Designing a minibinder against Immunity protein 50

The binder covers a surface of Immunity protein 50, from Burkholderiaceae, made of a helical segment, neighbouring strands and loops. Methionines, a proline and a valine lie there among charged and polar side chains. The binder, a 63-residue minibinder, meets them with three strands and a loop. All structures and effects described here are computed, and none comes from a binding experiment.

Target sequence (possibly one domain of the protein): MNKPEQTWGWELATQSDMLKRMLGTYTSFHDSAVRSFCMIRRRERREGVDGLPMSGMRTRDLVDVQLEVLHDRYGPPPAGRTHDYVVFLDCLDVRTAEIDINAMLEEATIMEMSLTKTEGGLLKLDLVPNVGLDIRLTCVQVVIRDLQPYVRPSS

Starting binder: MFNEKDYEFISSYDLPGKDEDTGEIEYVDAELWVNKKTGEQYTRPIPSKEQLKNPKLKFPFQN

Predicted starting complex, target first:
Amino acid sequence: MNKPEQTWGWELATQSDMLKRMLGTYTSFHDSAVRSFCMIRRRERREGVDGLPMSGMRTRDLVDVQLEVLHDRYGPPPAGRTHDYVVFLDCLDVRTAEIDINAMLEEATIMEMSLTKTEGGLLKLDLVPNVGLDIRLTCVQVVIRDLQPYVRPSS
Amino acid sequence: MFNEKDYEFISSYDLPGKDEDTGEIEYVDAELWVNKKTGEQYTRPIPSKEQLKNPKLKFPFQN
């Protein structure tokens, strides 16, 4: 009997099949580096039932969190591949956030990053650091926006 | 500007493409190249003949 594949909740993310296809598996992102952390305020227009924007003061501001994570693979690279990937991950419409950046000034590496679904139907992103950035946030949607090839500099 | 003289081939990989009509992801073979002097990375998509027939297949995730 085969064991279920460990997913760390990534099946809950939009476009998460890109992780399986391009990294070969879902991952905890253990020992991966956070290359970039960004909070973005955006305005969302609310649409009426007919698909038209609602008029008046019915727009609202949302806060998104964007992460760029340089994935650190364990073991040999997938056959024929000599590069890594940077994973672009968006947390859309953040509702609660506890974010600690104090140790990040020297490095930011991940012990485990995972998604869970809250009782209210929101997603909770939990980034447990080895060192640096520590995140516990809830949001409406998590999107794997892109994976971009990364070639390590020669030194 | 890409050219094979100034760039070094690194590897092949699956490049995610998106069909603008359906929103579905379809993977296209691609080559990763790096400029020998600047380190600039360049991806060259290598779509199949069948994929070239679909004008709605775009690569919004490139660059």

Each mutant is built on and compared with the baseline, the best design up to that point. Mutations are always in the binder.

1. Problem: Lys18, on the binder's first strand, only grazes target Gln15. What happens with aspartate in its place? Solution: Predicted binding is greatly reduced, and the baseline stays. The mutant has no reliable pose. So faint a contact does not explain the loss, though a negative charge may be unwelcome near target Asp17.

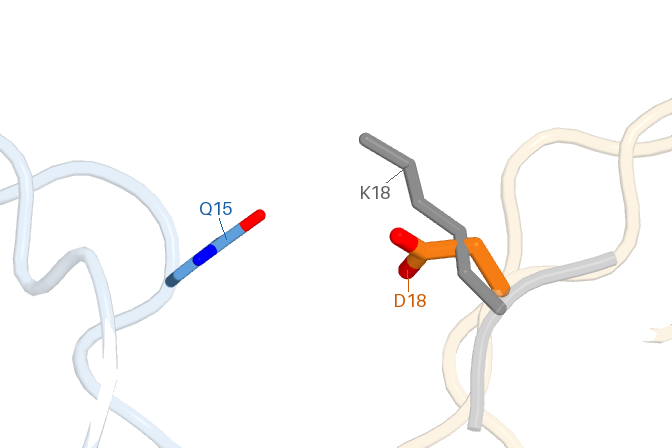
Aspartate in place of Lys18, overlaid on the earlier pose near target Gln15, with the old side chain gray, the new one orange and target residues blue. Dashes in these pictures mark polar contacts in a single prediction; the text follows the consensus of the predictions, so the two can differ.

2. Problem: Tyr13, also on the first strand, rests against target His83 and Pro149. How does isoleucine fare there? Solution: The mutation is predicted to destabilize the complex and is dropped. No dependable pose emerges. A shorter, branched side chain probably cannot cover these two rings as tyrosine does.

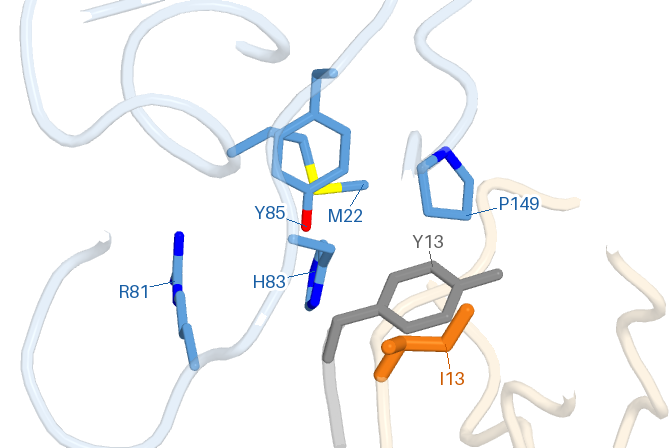
Isoleucine in place of Tyr13, with target Met22, Arg81, His83, Tyr85 and Pro149.

3. Problem: Ser11, on the first strand, hydrogen-bonds to target His83. What does aspartate in its place do? Solution: It is predicted to stabilize the complex, and this mutant becomes the baseline. Asp11 hydrogen-bonds to both the backbone and side chain of target Thr82 and lies against His83. Target Arg81 also gains a backbone hydrogen bond with binder Ser12, packing with Tyr13 and a salt bridge with Asp14. The carboxylate seems to anchor the strand along this target loop.

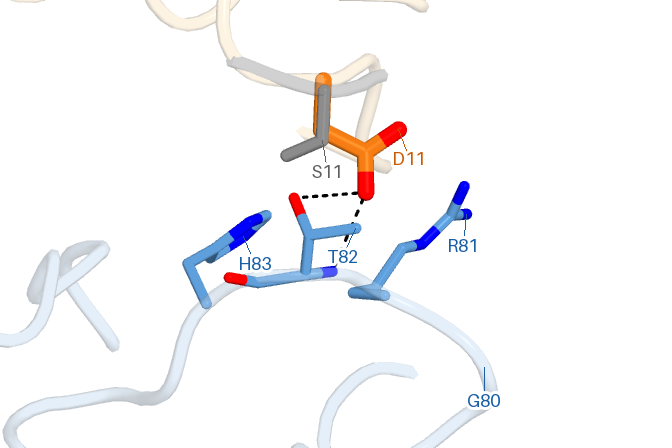
Aspartate in place of Ser11, with target Gly80, Arg81, Thr82 and His83.

4. Problem: Asp11 holds target Thr82 and His83. Tyr27, on the second strand, hydrogen-bonds to target Asp17 and the Met18 backbone and packs against Met18, Arg21 and Met22. What follows from lysine in place of Asp11 together with leucine in place of Tyr27? Solution: The predicted effect is strongly negative, so neither is kept. The binder cannot be placed with confidence. Lysine reverses a charge near target Arg81, and leucine lacks tyrosine's ring and hydroxyl; either could be responsible.

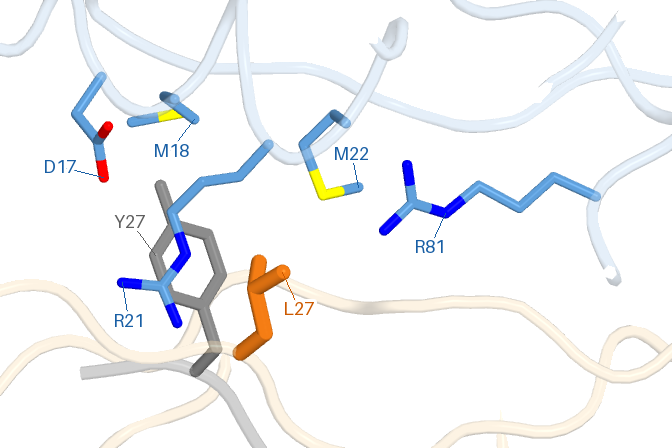
Leucine in place of Tyr27, with target Asp17, Met18, Arg21, Met22 and Arg81.

5. Problem: Asp14, on the first strand, forms salt bridges with target Arg21 and Arg81. What is the effect of threonine in its place? Solution: The mutation is predicted to diminish binding sharply, and Asp14 stays. Threonine merely brushes target Arg21, Met22 and Arg81. Both salt bridges are gone, which suggests that the two arginines need a negative partner.

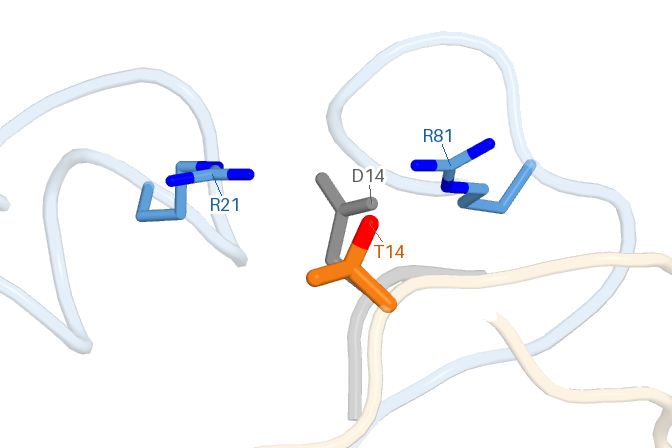
Threonine in place of Asp14, with target Arg21 and Arg81.

6. Problem: Leu32, on the second strand, packs against target His83, Pro149 and Val151. Phe61, in a loop, lies on target Arg145 and Asp146 and makes a backbone hydrogen bond with Gln148. How does a mutant with asparagine in place of Leu32 and valine in place of Phe61 compare? Solution: Predicted binding falls steeply, and the baseline stands. The pose is uncertain. A polar amide may suit leucine's largely nonpolar patch poorly, and valine offers less surface than a ring, but the two effects cannot be separated.

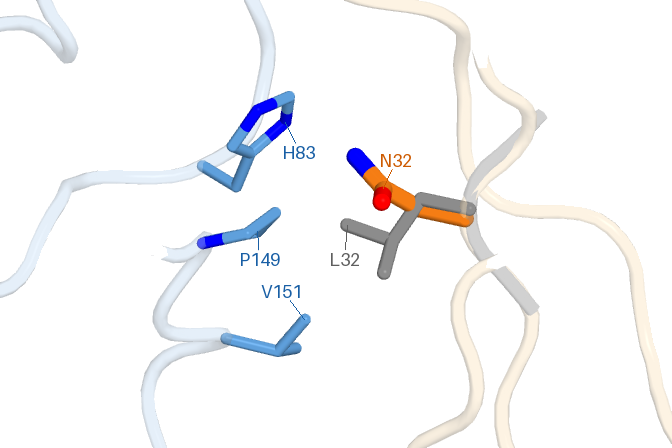
Asparagine in place of Leu32, overlaid on the earlier pose, with target His83, Pro149 and Val151.

7. Problem: Val34, on the second strand, packs against target Val151. What comes of leucine in its place? Solution: Predicted binding is essentially unchanged, and valine is retained. Leucine makes only light contact with target Val151, so its extra carbon appears to be tolerated without adding useful packing.

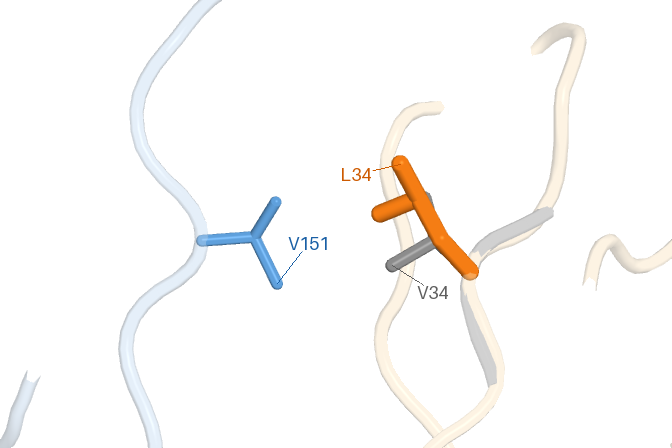
Leucine in place of Val34, with target Val151.

8. Problem: In the current baseline, Lys18 hydrogen-bonds to target Gln15, while Phe61 contacts target Arg145, Asp146 and Gln148. What happens with isoleucine in place of Lys18 and histidine in place of Phe61? Solution: The pair is predicted to boost binding, and both mutations enter the baseline. Ile18 lightly touches target Gln15 and Met18. His61 hydrogen-bonds to target Asp146, also makes a backbone hydrogen bond with it, and packs against it and Gln148. Binder Tyr27 gains a bond to the target Asp17 backbone, and binder Pro60 now rests on Asp146. A polar ring plausibly suits an acidic partner, though neither mutation can be credited alone.

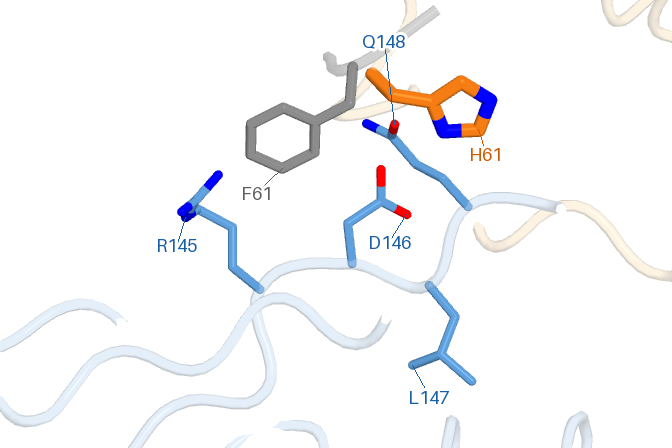
Histidine in place of Phe61, with target Arg145, Asp146, Leu147 and Gln148.

9. Problem: Tyr13 now packs against target Met22, His83 and Pro149, and Thr43, on the third strand, just reaches Pro149. What results from phenylalanine in place of Tyr13 with asparagine in place of Thr43? Solution: The combination is predicted to destabilize the complex severely and is set aside. Asn43 hydrogen-bonds to target Gln148, but Phe13 keeps only Pro149. Binder Tyr27 loses its bond to the target Asp17 backbone, and binder Pro60 leaves target Asp146. One new bond apparently cannot offset a looser fit elsewhere.

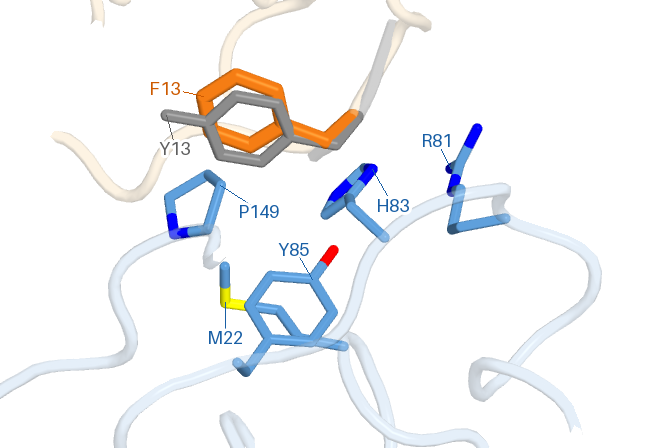
Phenylalanine in place of Tyr13 in the double mutant, with target Met22, Arg81, His83, Tyr85 and Pro149.

10. Problem: With Tyr13 against the same three target residues, what does phenylalanine in its place do alone? Solution: Predicted binding is reduced, though less than in the double mutant, and tyrosine stays. The ring keeps all three contacts, yet binder Asp14 loses its salt bridge to target Arg81, Tyr27 its bond to the target Asp17 backbone, and His61 its bond to target Asp146. The hydroxyl may help seat the binder, but no direct bond from it accounts for this.

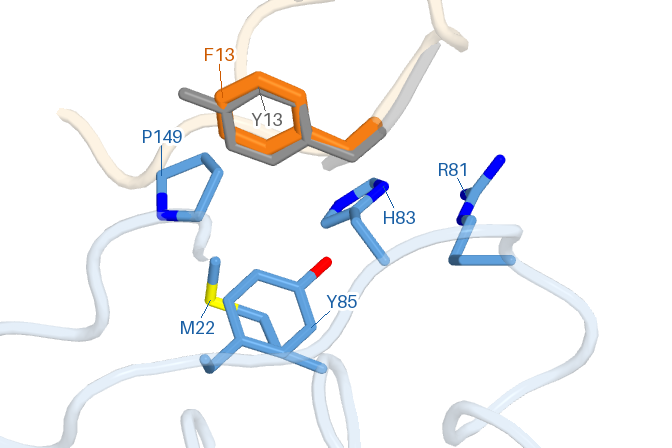
Phenylalanine in place of Tyr13, with target Met22, Arg81, His83, Tyr85 and Pro149.

11. Problem: Pro60, in the loop, packs against target Asp146. How does alanine fare in its place? Solution: Predicted binding is improved, making this mutant the baseline. Ala60 keeps the contact, while binder His61 now reaches target Pro149 and binder Ile10 packs against target Val151. Removing proline's backbone constraint may let the loop settle more closely.

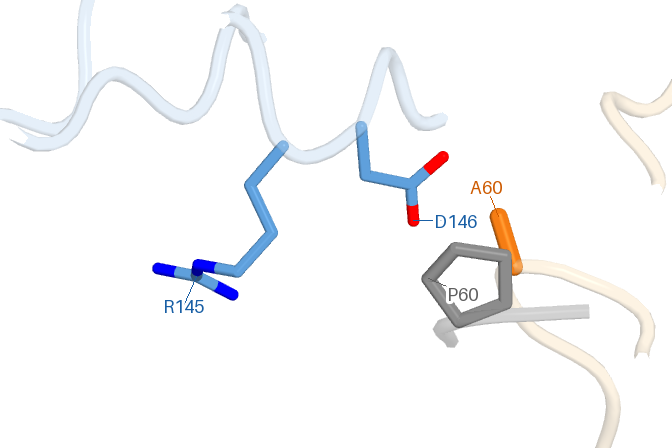
Alanine in place of Pro60, with target Arg145 and Asp146.

12. Problem: Ile18 now lies against target Met18. What is the effect of arginine in its place? Solution: The predicted effect is negative, and isoleucine remains. Arg18 hydrogen-bonds to target Gln15 but gives up the methionine contact, and binder Tyr27 loses its bond to the target Asp17 backbone. Nonpolar packing seems more valuable here than an exposed hydrogen bond.

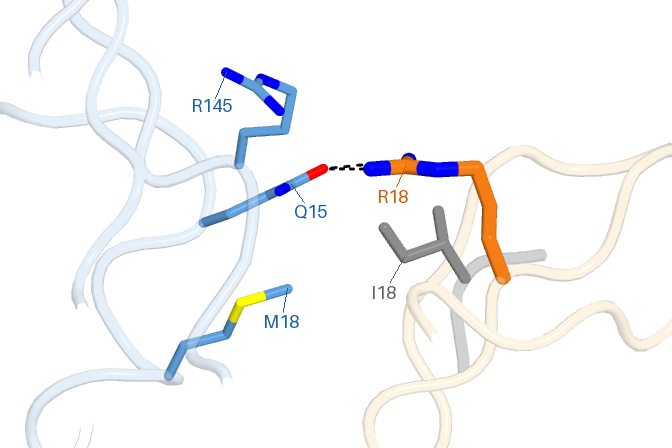
Arginine in place of Ile18, with target Gln15, Met18 and Arg145.

13. Problem: Ala60 rests on target Asp146. What does serine in its place do? Solution: Predicted binding stays about level, so alanine is kept. Ser60 hydrogen-bonds to target Asp146, but that bond may do little more than replace those both groups would make with water.

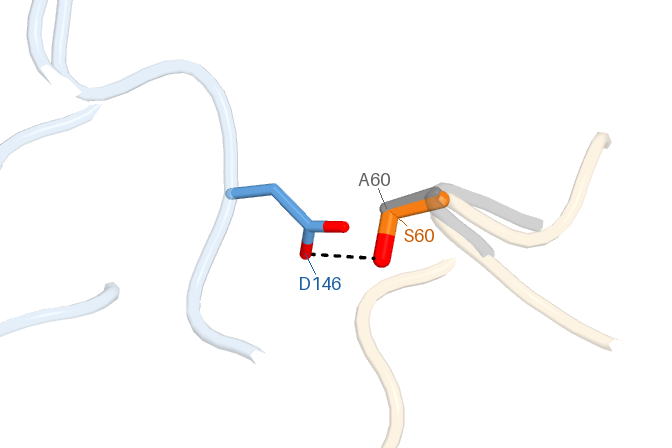
Serine in place of Ala60, with target Asp146.

14. Problem: Tyr27 hydrogen-bonds to target Asp17 and the backbones of Asp17 and Met18, and packs against Arg21 and Met22. Val34 touches target Val151. What follows from alanine in place of Tyr27 and isoleucine in place of Val34? Solution: These mutations are predicted to diminish binding greatly and are discarded. Ile34 still meets target Val151, but Ala27 hardly reaches Arg21 and Met22. The first strand's contacts shift: Asp14 gains target Met22 and Tyr85, and Pro16 gains target Leu147, while Ile10 loses target Thr82 and Val151, and Tyr13 loses target His83. Removing Tyr27 is the likelier cause, although it is not tested alone.

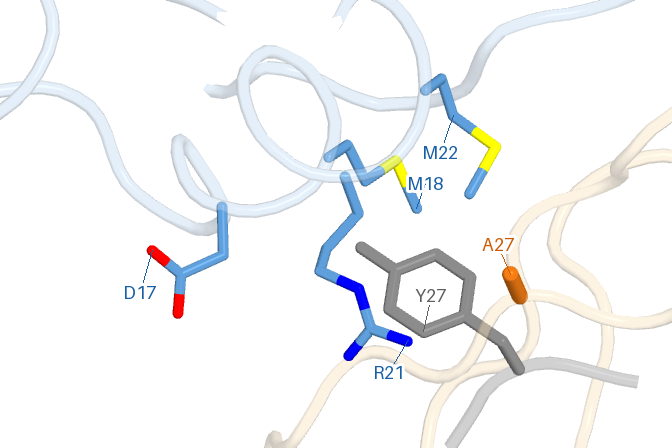
Alanine in place of Tyr27, with target Asp17, Met18, Arg21 and Met22.

15. Problem: Ile10, on the first strand, makes a backbone hydrogen bond with target Thr82 and packs against Val151. Asp14 bridges target Arg21 and Arg81. What happens with valine in place of Ile10 and serine in place of Asp14? Solution: Predicted binding is much reduced, and the baseline holds. No trustworthy pose is found. Losing the negative charge could suffice, as the threonine mutant suggests, so valine's own effect is unknown.

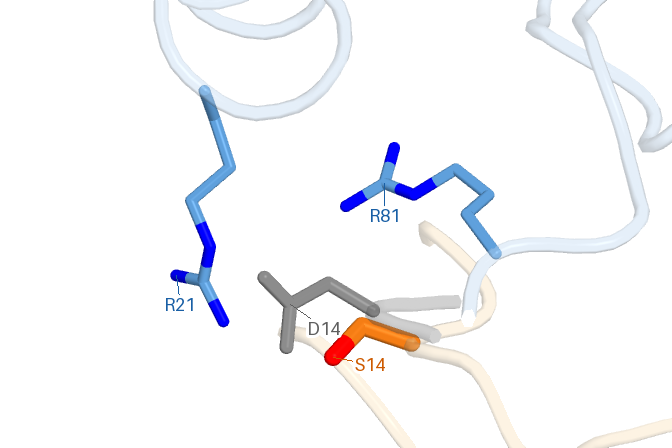
Serine in place of Asp14, with target Arg21 and Arg81.

16. Problem: Val34 packs against target Val151. How does alanine in its place compare? Solution: Alanine is predicted to destabilize the complex greatly and is not adopted. The binder's placement becomes uncertain. Since leucine is tolerated, this position probably needs more nonpolar bulk than one methyl group, whether to cover target Val151 or to support the binder's own sheet.

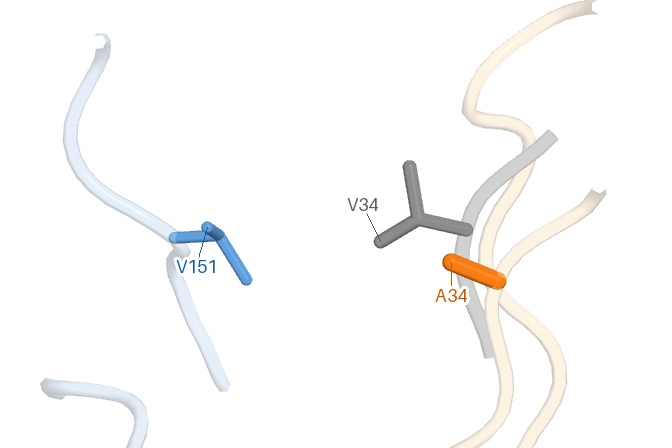
Alanine in place of Val34, with target Val151.

The best design overall is mutant 11, with aspartate in place of Ser11, isoleucine in place of Lys18, alanine in place of Pro60 and histidine in place of Phe61. Its predicted binding is far better than that of the starting binder, and its interface is modelled with confidence.

Final binder: MFNEKDYEFIDSYDLPGIDEDTGEIEYVDAELWVNKKTGEQYTRPIPSKEQLKNPKLKFAHQN

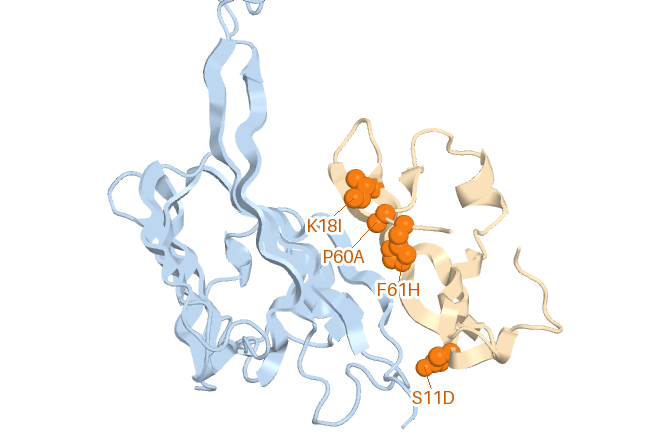
The whole final complex, with the target pale blue, the binder pale orange and side chains that differ from the start as orange spheres.

The predictions favor acidic side chains on the binder's first strand: Asp11 against target Thr82 and His83, and Asp14 between target Arg21 and Arg81. They favor tyrosine at binder position 13, over target Met22, His83 and Pro149, where even phenylalanine falls short. Along the target helix, they favor nonpolar Ile18 against Met18 and, on the evidence of double mutants only, Tyr27 with its ring and hydroxyl.

Around target Val151, the modelled interface relies on binder Ile10, Leu32 and Val34, with leucine also acceptable at 34. At target Asp146, the predictions favor alanine or serine at binder position 60, followed by a hydrogen-bonding histidine, whose separate contribution is untested. They argue against a neutral residue at binder position 14, a charged one at 18, alanine at 34, proline at 60, and giving up established packing for one extra hydrogen bond.